Client: The target is an amino acid thiolation domain containing protein from Pseudonocardiaceae, possibly just one domain of it. My binder is a nanobody of 118 residues.

Target sequence: MDSALADLGREYEVVVGRPLDRPHLDIFDLGLDSMAVLALIGRLRDLGYPVRMDDFVNAESLHEVARAMAGTRA

Starting nanobody: QVQLVESGGGLVQPGGSLRLSCVASGFTFSDYNMNWFRQAPGKEREFVAGVLRGDSSTYYADSVKGRFTVSRDDAKNTVYLQMNSLKPEDTGVYYCKRSGTLLLPSLWGQGTQVTVSS

The two are predicted to dock like this:
Amino acid sequence: MDSALADLGREYEVVVGRPLDRPHLDIFDLGLDSMAVLALIGRLRDLGYPVRMDDFVNAESLHEVARAMAGTRA
Amino acid sequence: QVQLVESGGGLVQPGGSLRLSCVASGFTFSDYNMNWFRQAPGKEREFVAGVLRGDSSTYYADSVKGRFTVSRDDAKNTVYLQMNSLKPEDTGVYYCKRSGTLLLPSLWGQGTQVTVSS
């Protein structure tokens, strides 16, 4: 979880341009649109996480995405 | 009839306590993260506290940590905000929010006024 959340936060910052301070807020509160999510997916897959758009469309926060990311590496 | 109805706001002295409730209807409450936001006069709406679906993990804005407690009761379709040690800076309209996703927009309540004043 901690390293998955850290990786997600770093890639979020590259895509969005500000730190991921509140990973528990929903996608809209975090300023993400579909294009930003696609970019983030590509970056996370480059790190070895098998994330998909499905992991984001049903997620109510990036904290949930990070939890799913941690499960895929365990 | 999908809606969120907040209650429990009012006027309270500094150092006092209030307990806010938000009753949900028209959807499967346990499937959603729930949050509290507030808006003070002349300021933007800000996050206060949230409680996640599933394991009910909680999270708080730094300004309220240790003073506020968020909780949920899925059997009653209700999210609560216990506010202790209230300060004048806590004054504002408190909104209950159901989290959204890329496919489903978030849902807001109408708000309940909290005024902390001597």

Where does the nanobody sit?

Consultant: On a patch of loops and helices that includes the target's acidic Asp26, Asp29, Glu60 and Glu64 and its hydrophobic Ile27 and Val57. Numbering is sequential along each chain, with no antibody scheme. All structures and binding outcomes here are computed predictions, not measurements. Each mutant is made from, and compared with, the best design so far, called the reference.

Client: How do glycine in place of Ser56 and threonine in place of Ser106 affect the binder?

Consultant: The mutant is predicted to underperform the reference. Ser56, in CDR2, has no stable target contact, while Ser106, in CDR3, grazes the target's Asp26 and Phe28. Glycine adds flexibility and threonine adds a methyl group, but the mutant has no reliable pose, and neither mutation can be blamed alone.

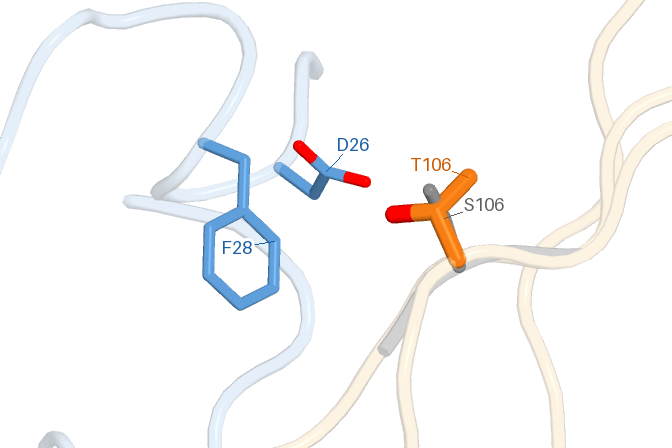
Threonine (orange) in place of Ser106 (gray), overlaid on the reference pose, with target Asp26 and Phe28 in blue. Here and below, any dashes link polar atoms that lie close in one sampled model; the text goes by what most predictions agree on, which may be fewer bonds.

Client: Would a mutant with arginine in place of Ser99 and valine in place of Leu103 outcompete the reference?

Consultant: No, it would be expected to lose. In CDR3, Ser99 rests against the target's Glu60 and Leu103 against its Val57. The mutant cannot be placed with confidence. Arginine may be too large, or valine too short to reach its partner.

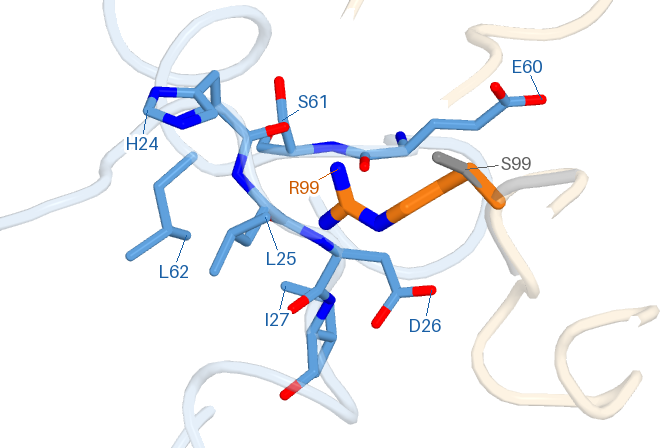
Arginine in place of Ser99, overlaid on the reference pose, with target residues including Asp26, Ile27 and Glu60.

Client: Suppose I introduce leucine in place of Ser106. What happens to binding?

Consultant: Predicted binding decreases, so the starting design remains the reference. Serine lightly touches the target's Asp26 and Phe28, and leucine's contacts are uncertain. A bulky nonpolar group may be a poor neighbour for the aspartate.

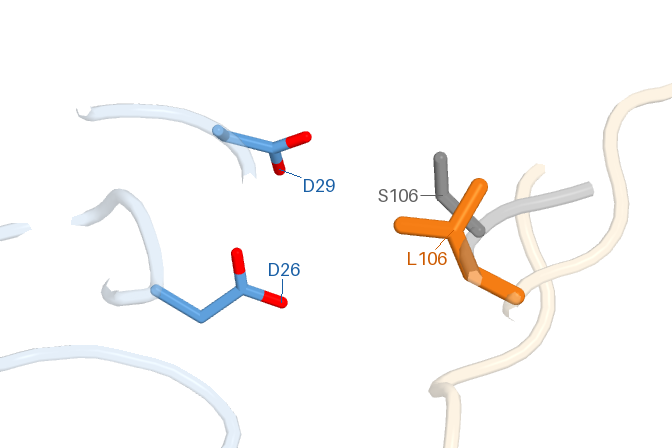
Leucine in place of Ser106, with target Asp26 and Asp29.

Client: Explain what threonine in place of Leu52 does.

Consultant: It enhances predicted binding, and this mutant becomes the reference. Leu52, in CDR2, just brushes the target's His63, whereas threonine has no lasting contact. The binder's framework Phe47 also stops leaning on the target's His24. These contacts do not explain the gain.

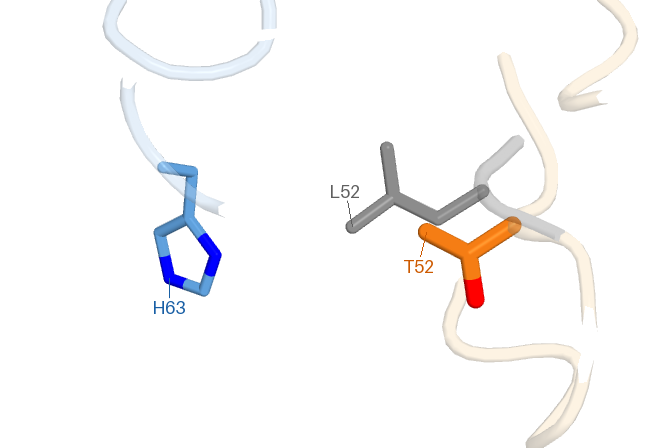
Threonine in place of Leu52, with target His63.

Client: Would the nanobody bind better or worse with phenylalanine in place of Tyr59?

Consultant: Far worse, according to the prediction. This CDR2 tyrosine lies against the target's His24. Phenylalanine keeps the ring and loses only the hydroxyl, yet no dependable pose emerges. The hydroxyl has no identified hydrogen bond to the target, so the size of the loss is unexplained.

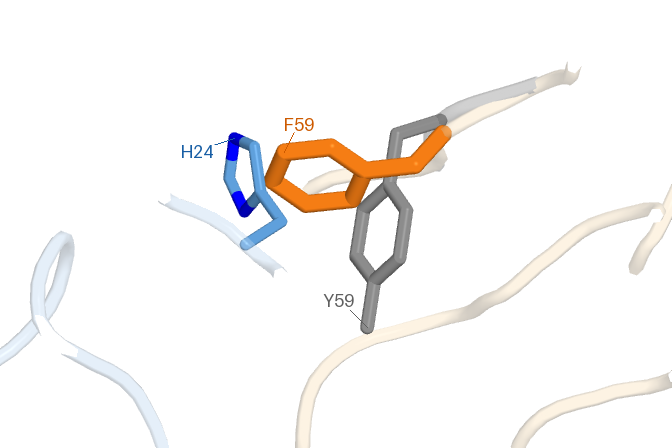
Phenylalanine in place of Tyr59, overlaid on the reference pose, with target His24.

Client: Will aspartate in place of Gly100 let the binder engage the target more strongly?

Consultant: No, it is expected to engage far less strongly. Gly100, in CDR3, hydrogen bonds through its backbone to the target's Asp26. The mutant's placement is uncertain, but a side chain could crowd that close approach, and this one would also put two negative charges together.

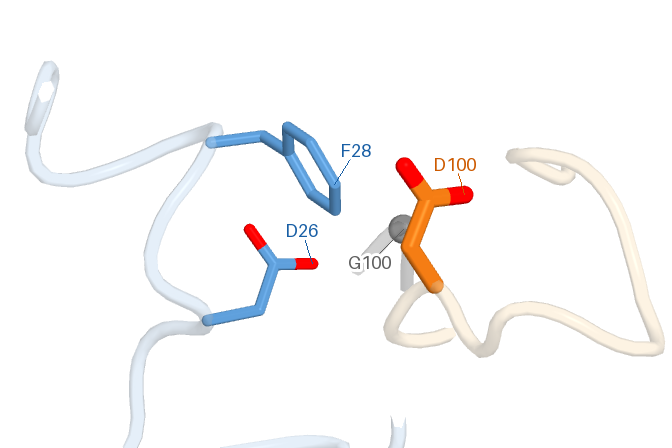
Aspartate in place of Gly100, with target Asp26 and Phe28.

Client: How does glutamate in place of Asp31 compare with the reference?

Consultant: It is predicted to outperform it, and is carried forward alongside Thr52. This CDR1 position only skims the target's Glu60, both before and after. The side chain keeps its charge and grows by one methylene group, and nothing in the contacts accounts for the improvement.

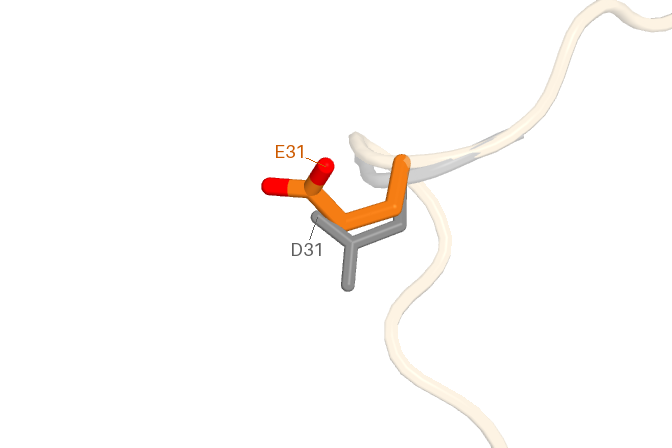
Glutamate in place of Asp31, with no target residue near enough to be drawn.

Client: Would isoleucine in place of Asn33, together with alanine in place of Ser99, outcompete the reference?

Consultant: No, it is predicted to lose by a wide margin. Asn33, in CDR1, sits against the target's Glu60, hydrogen bonds to it through the binder's backbone, and also hydrogen bonds to the target's Glu64. The binder's Ser99 touches that same Glu60. The mutant has no trustworthy pose. Removing polar groups beside these acids is a plausible cause, though the two mutations' effects cannot be separated.

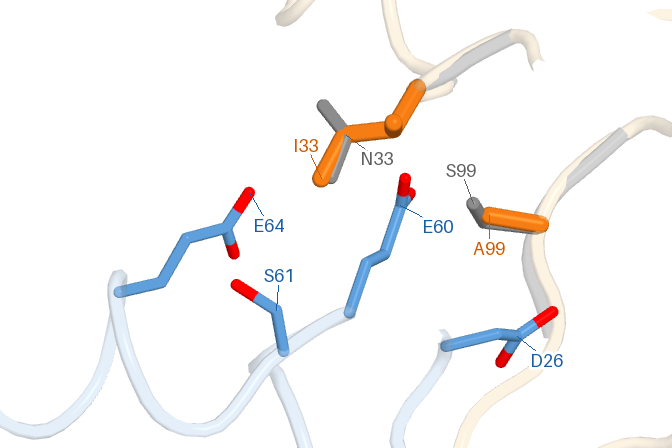
Isoleucine in place of Asn33 and alanine in place of Ser99, overlaid on the reference pose, with target Asp26, Glu60, Ser61 and Glu64.

Client: With Glu31 now in the binder, what happens if I introduce phenylalanine in place of Tyr59?

Consultant: Computed binding again decreases sharply. Tyrosine still lies against the target's His24 in the reference, and the mutant again cannot be placed reliably. Glu31 does not appear to make the change tolerable.

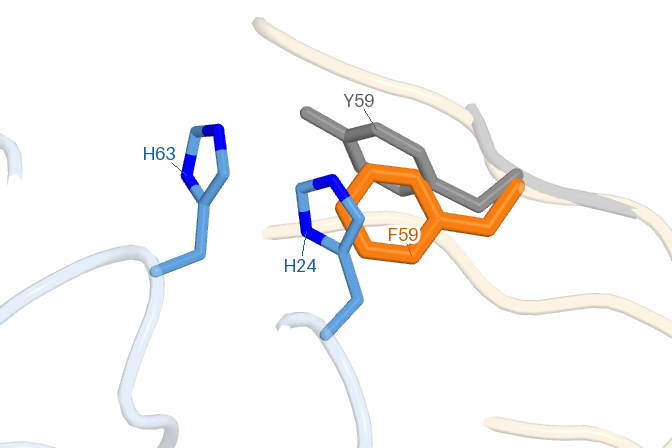
Phenylalanine in place of Tyr59, overlaid on the reference pose, with target His24 and His63.

Client: What does arginine in place of Gly100 do to binding?

Consultant: It severely impairs predicted binding. Glycine's backbone bonds to the target's Asp26, and a positive charge might seem a good partner there, but no convincing pose results. Since aspartate and arginine both fare badly, the likely requirement is glycine's small size or backbone freedom, more than any charge.

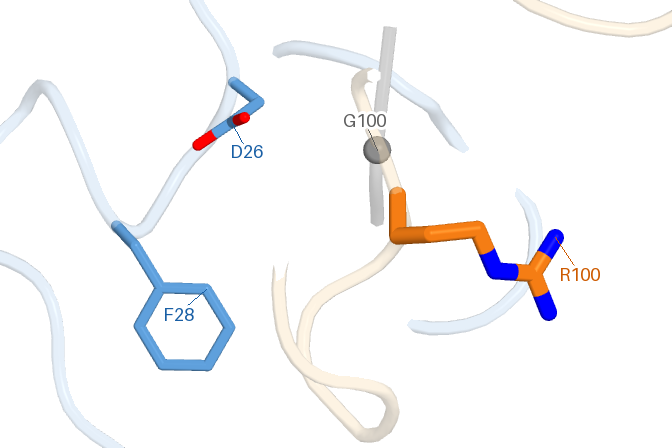
Arginine in place of Gly100, with target Asp26 and Phe28.

Client: Is binding better or worse with tyrosine in place of Arg98?

Consultant: Much worse, as modelled. Arg98, in CDR3, makes only glancing contact with the target's Asp26, and tyrosine's contacts are uncertain. So little contact hardly explains the loss. The arginine may support the loop's shape or offer longer-range attraction to the acidic site.

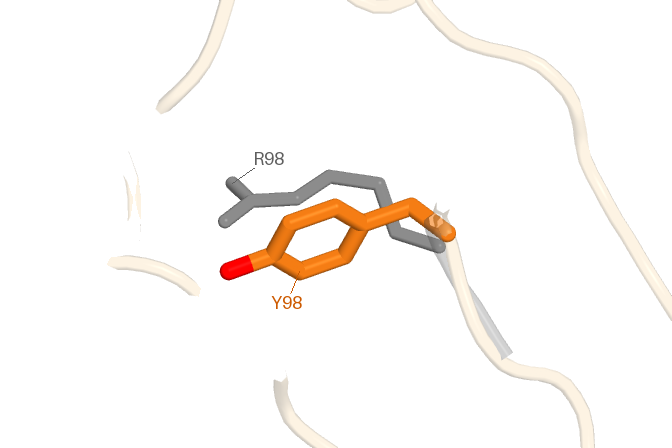
Tyrosine in place of Arg98, overlaid on the reference pose, with no target residue near enough to be drawn.

Client: Will arginine in place of Thr101 make the binder engage more strongly?

Consultant: Yes, far more strongly in the prediction, and this becomes the reference. Thr101, in CDR3, hydrogen bonds to the backbone of the target's Val57 in the starting design, but by this stage only grazes that residue and others nearby. Arginine settles against the target's Asn58 and Glu60 and forms a salt bridge with Glu60. Its reach and charge probably outweigh two losses elsewhere: the hydrogen bond from binder Asn33 to target Glu64, and the contact of binder Leu102 with target Val37.

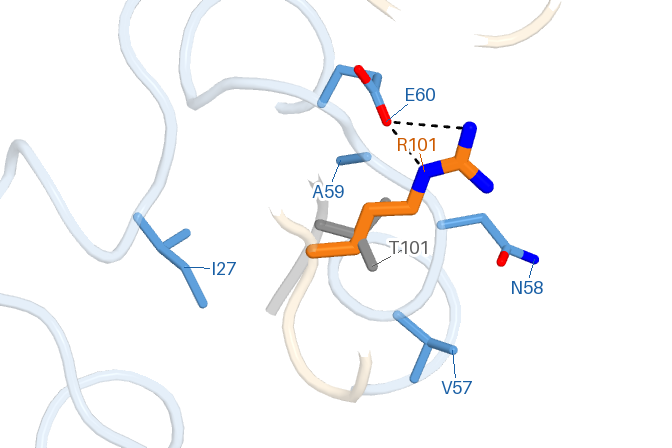
Arginine in place of Thr101, with target residues including Val57, Asn58 and Glu60.

Client: Evaluate alanine in place of Ser106 against that reference.

Consultant: It is expected to underperform badly. In this reference, Ser106 hydrogen bonds to the target's Asp26. Alanine lacks the hydroxyl and hardly touches the aspartate, so the lost bond is the likely cause. A preference for a small polar side chain would also fit the earlier leucine and threonine mutants.

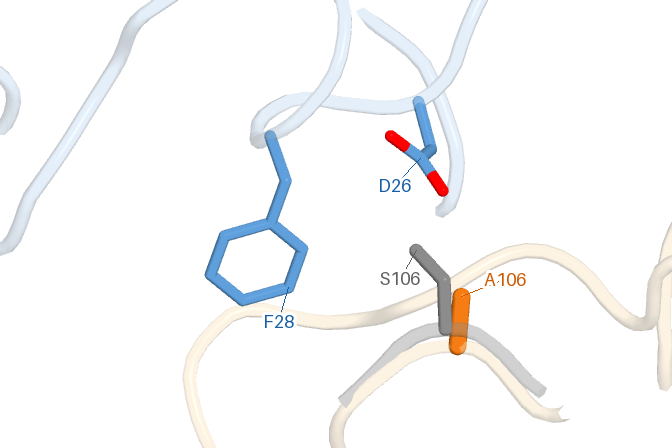
Alanine in place of Ser106, with target Asp26 and Phe28.

Client: Would a mutant with histidine in place of Tyr32 and phenylalanine in place of Tyr59 outcompete the reference?

Consultant: Yes, it is predicted to, and both mutations are kept. In CDR1, Tyr32 rests on the target's Glu60; histidine preserves that contact and adds a hydrogen bond. Phe59 lies against the target's His24 as tyrosine does, and the binder's Asn33 regains its hydrogen bond to the target's Glu64. Histidine is a tempting explanation, since phenylalanine alone does poorly in earlier references. But histidine is not tested alone, and the binder now carries Arg101, so the gain belongs to the pair.

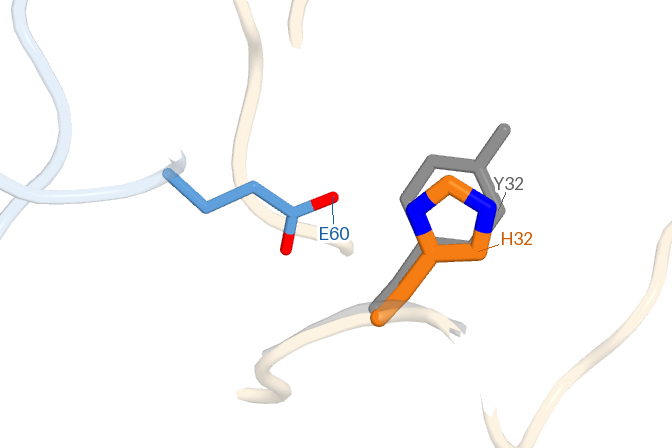
Histidine in place of Tyr32, with target Glu60.

Client: What happens if I introduce arginine in place of Ser99 by itself?

Consultant: Predicted binding decreases steeply. Serine fits against the target's Glu60, while the arginine mutant has no credible pose. The binder's His32, Asn33, Arg53 and Arg101 already surround that glutamate, so there may be no room for another long side chain, however suitable its charge.

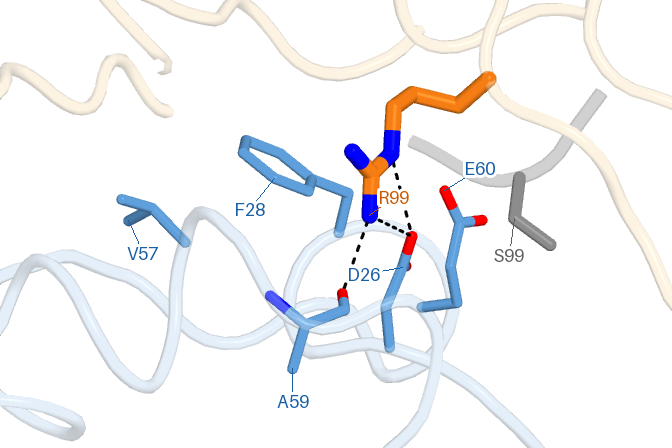
Arginine in place of Ser99, with target residues including Asp26, Val57 and Glu60.

Client: Explain what proline in place of Asp55 and threonine in place of Ser99 do together.

Consultant: They greatly impair modelled binding, and the reference stands. Asp55, in CDR2, forms a salt bridge with the target's Arg67 in the starting design but only brushes it in the reference; proline has no persistent contact. Thr99 keeps serine's contact with the target's Glu60 and adds a hydrogen bond, so the contacts leave the loss unexplained. Proline may distort CDR2, or threonine's branch may strain CDR3.

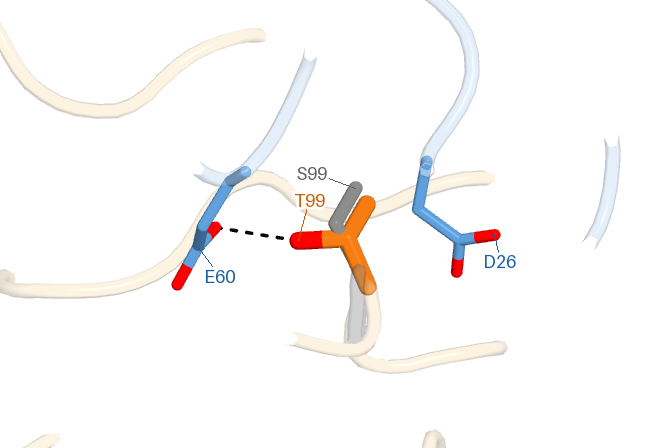
Threonine in place of Ser99, with target Asp26 and Glu60.

Client: Which design is best overall?

Consultant: The one carrying Glu31, His32, Thr52, Phe59 and Arg101. It is predicted to bind far better than the starting nanobody, and its interface is modelled with confidence.

Final nanobody: QVQLVESGGGLVQPGGSLRLSCVASGFTFSEHNMNWFRQAPGKEREFVAGVTRGDSSTFYADSVKGRFTVSRDDAKNTVYLQMNSLKPEDTGVYYCKRSGRLLLPSLWGQGTQVTVSS

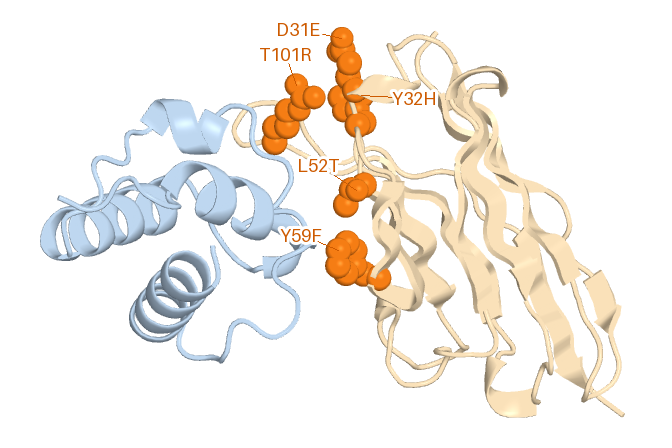
The final complex, with the target in pale blue, the binder in pale orange and the side chains that differ from the start as orange spheres.

Client: What does this target want from a binder?

Consultant: The predictions favor hydrogen bond donors and well-placed positive charges around its acids. The target's Glu60 is the centre, met by the binder's His32, Asn33, Arg53, Ser99 and Arg101, with Asn33 and Arg53 also reaching target Glu64. The target's Asp26 takes hydrogen bonds from the binder's Ser106 and Gly100 backbone, while binder Lys97 forms salt bridges with it and with target Asp29.

Nonpolar side chains complete the modelled interface: binder Leu102 against target Ile27, Met53 and Val57, binder Phe47 against target Arg22 and Leu25, and an aromatic ring at binder position 59 against target His24. Phenylalanine there is favored only in the company of His32 and Arg101.

On the binder, the predictions argue against adding a side chain at Gly100, enlarging Ser99, making Ser106 nonpolar, swapping Arg98 for tyrosine, or removing the polar groups of Asn33 and Ser99 together. Even on this acidic site, added positive charge depends on position: arginine is favored at 101 and strongly disfavored at 99 and 100.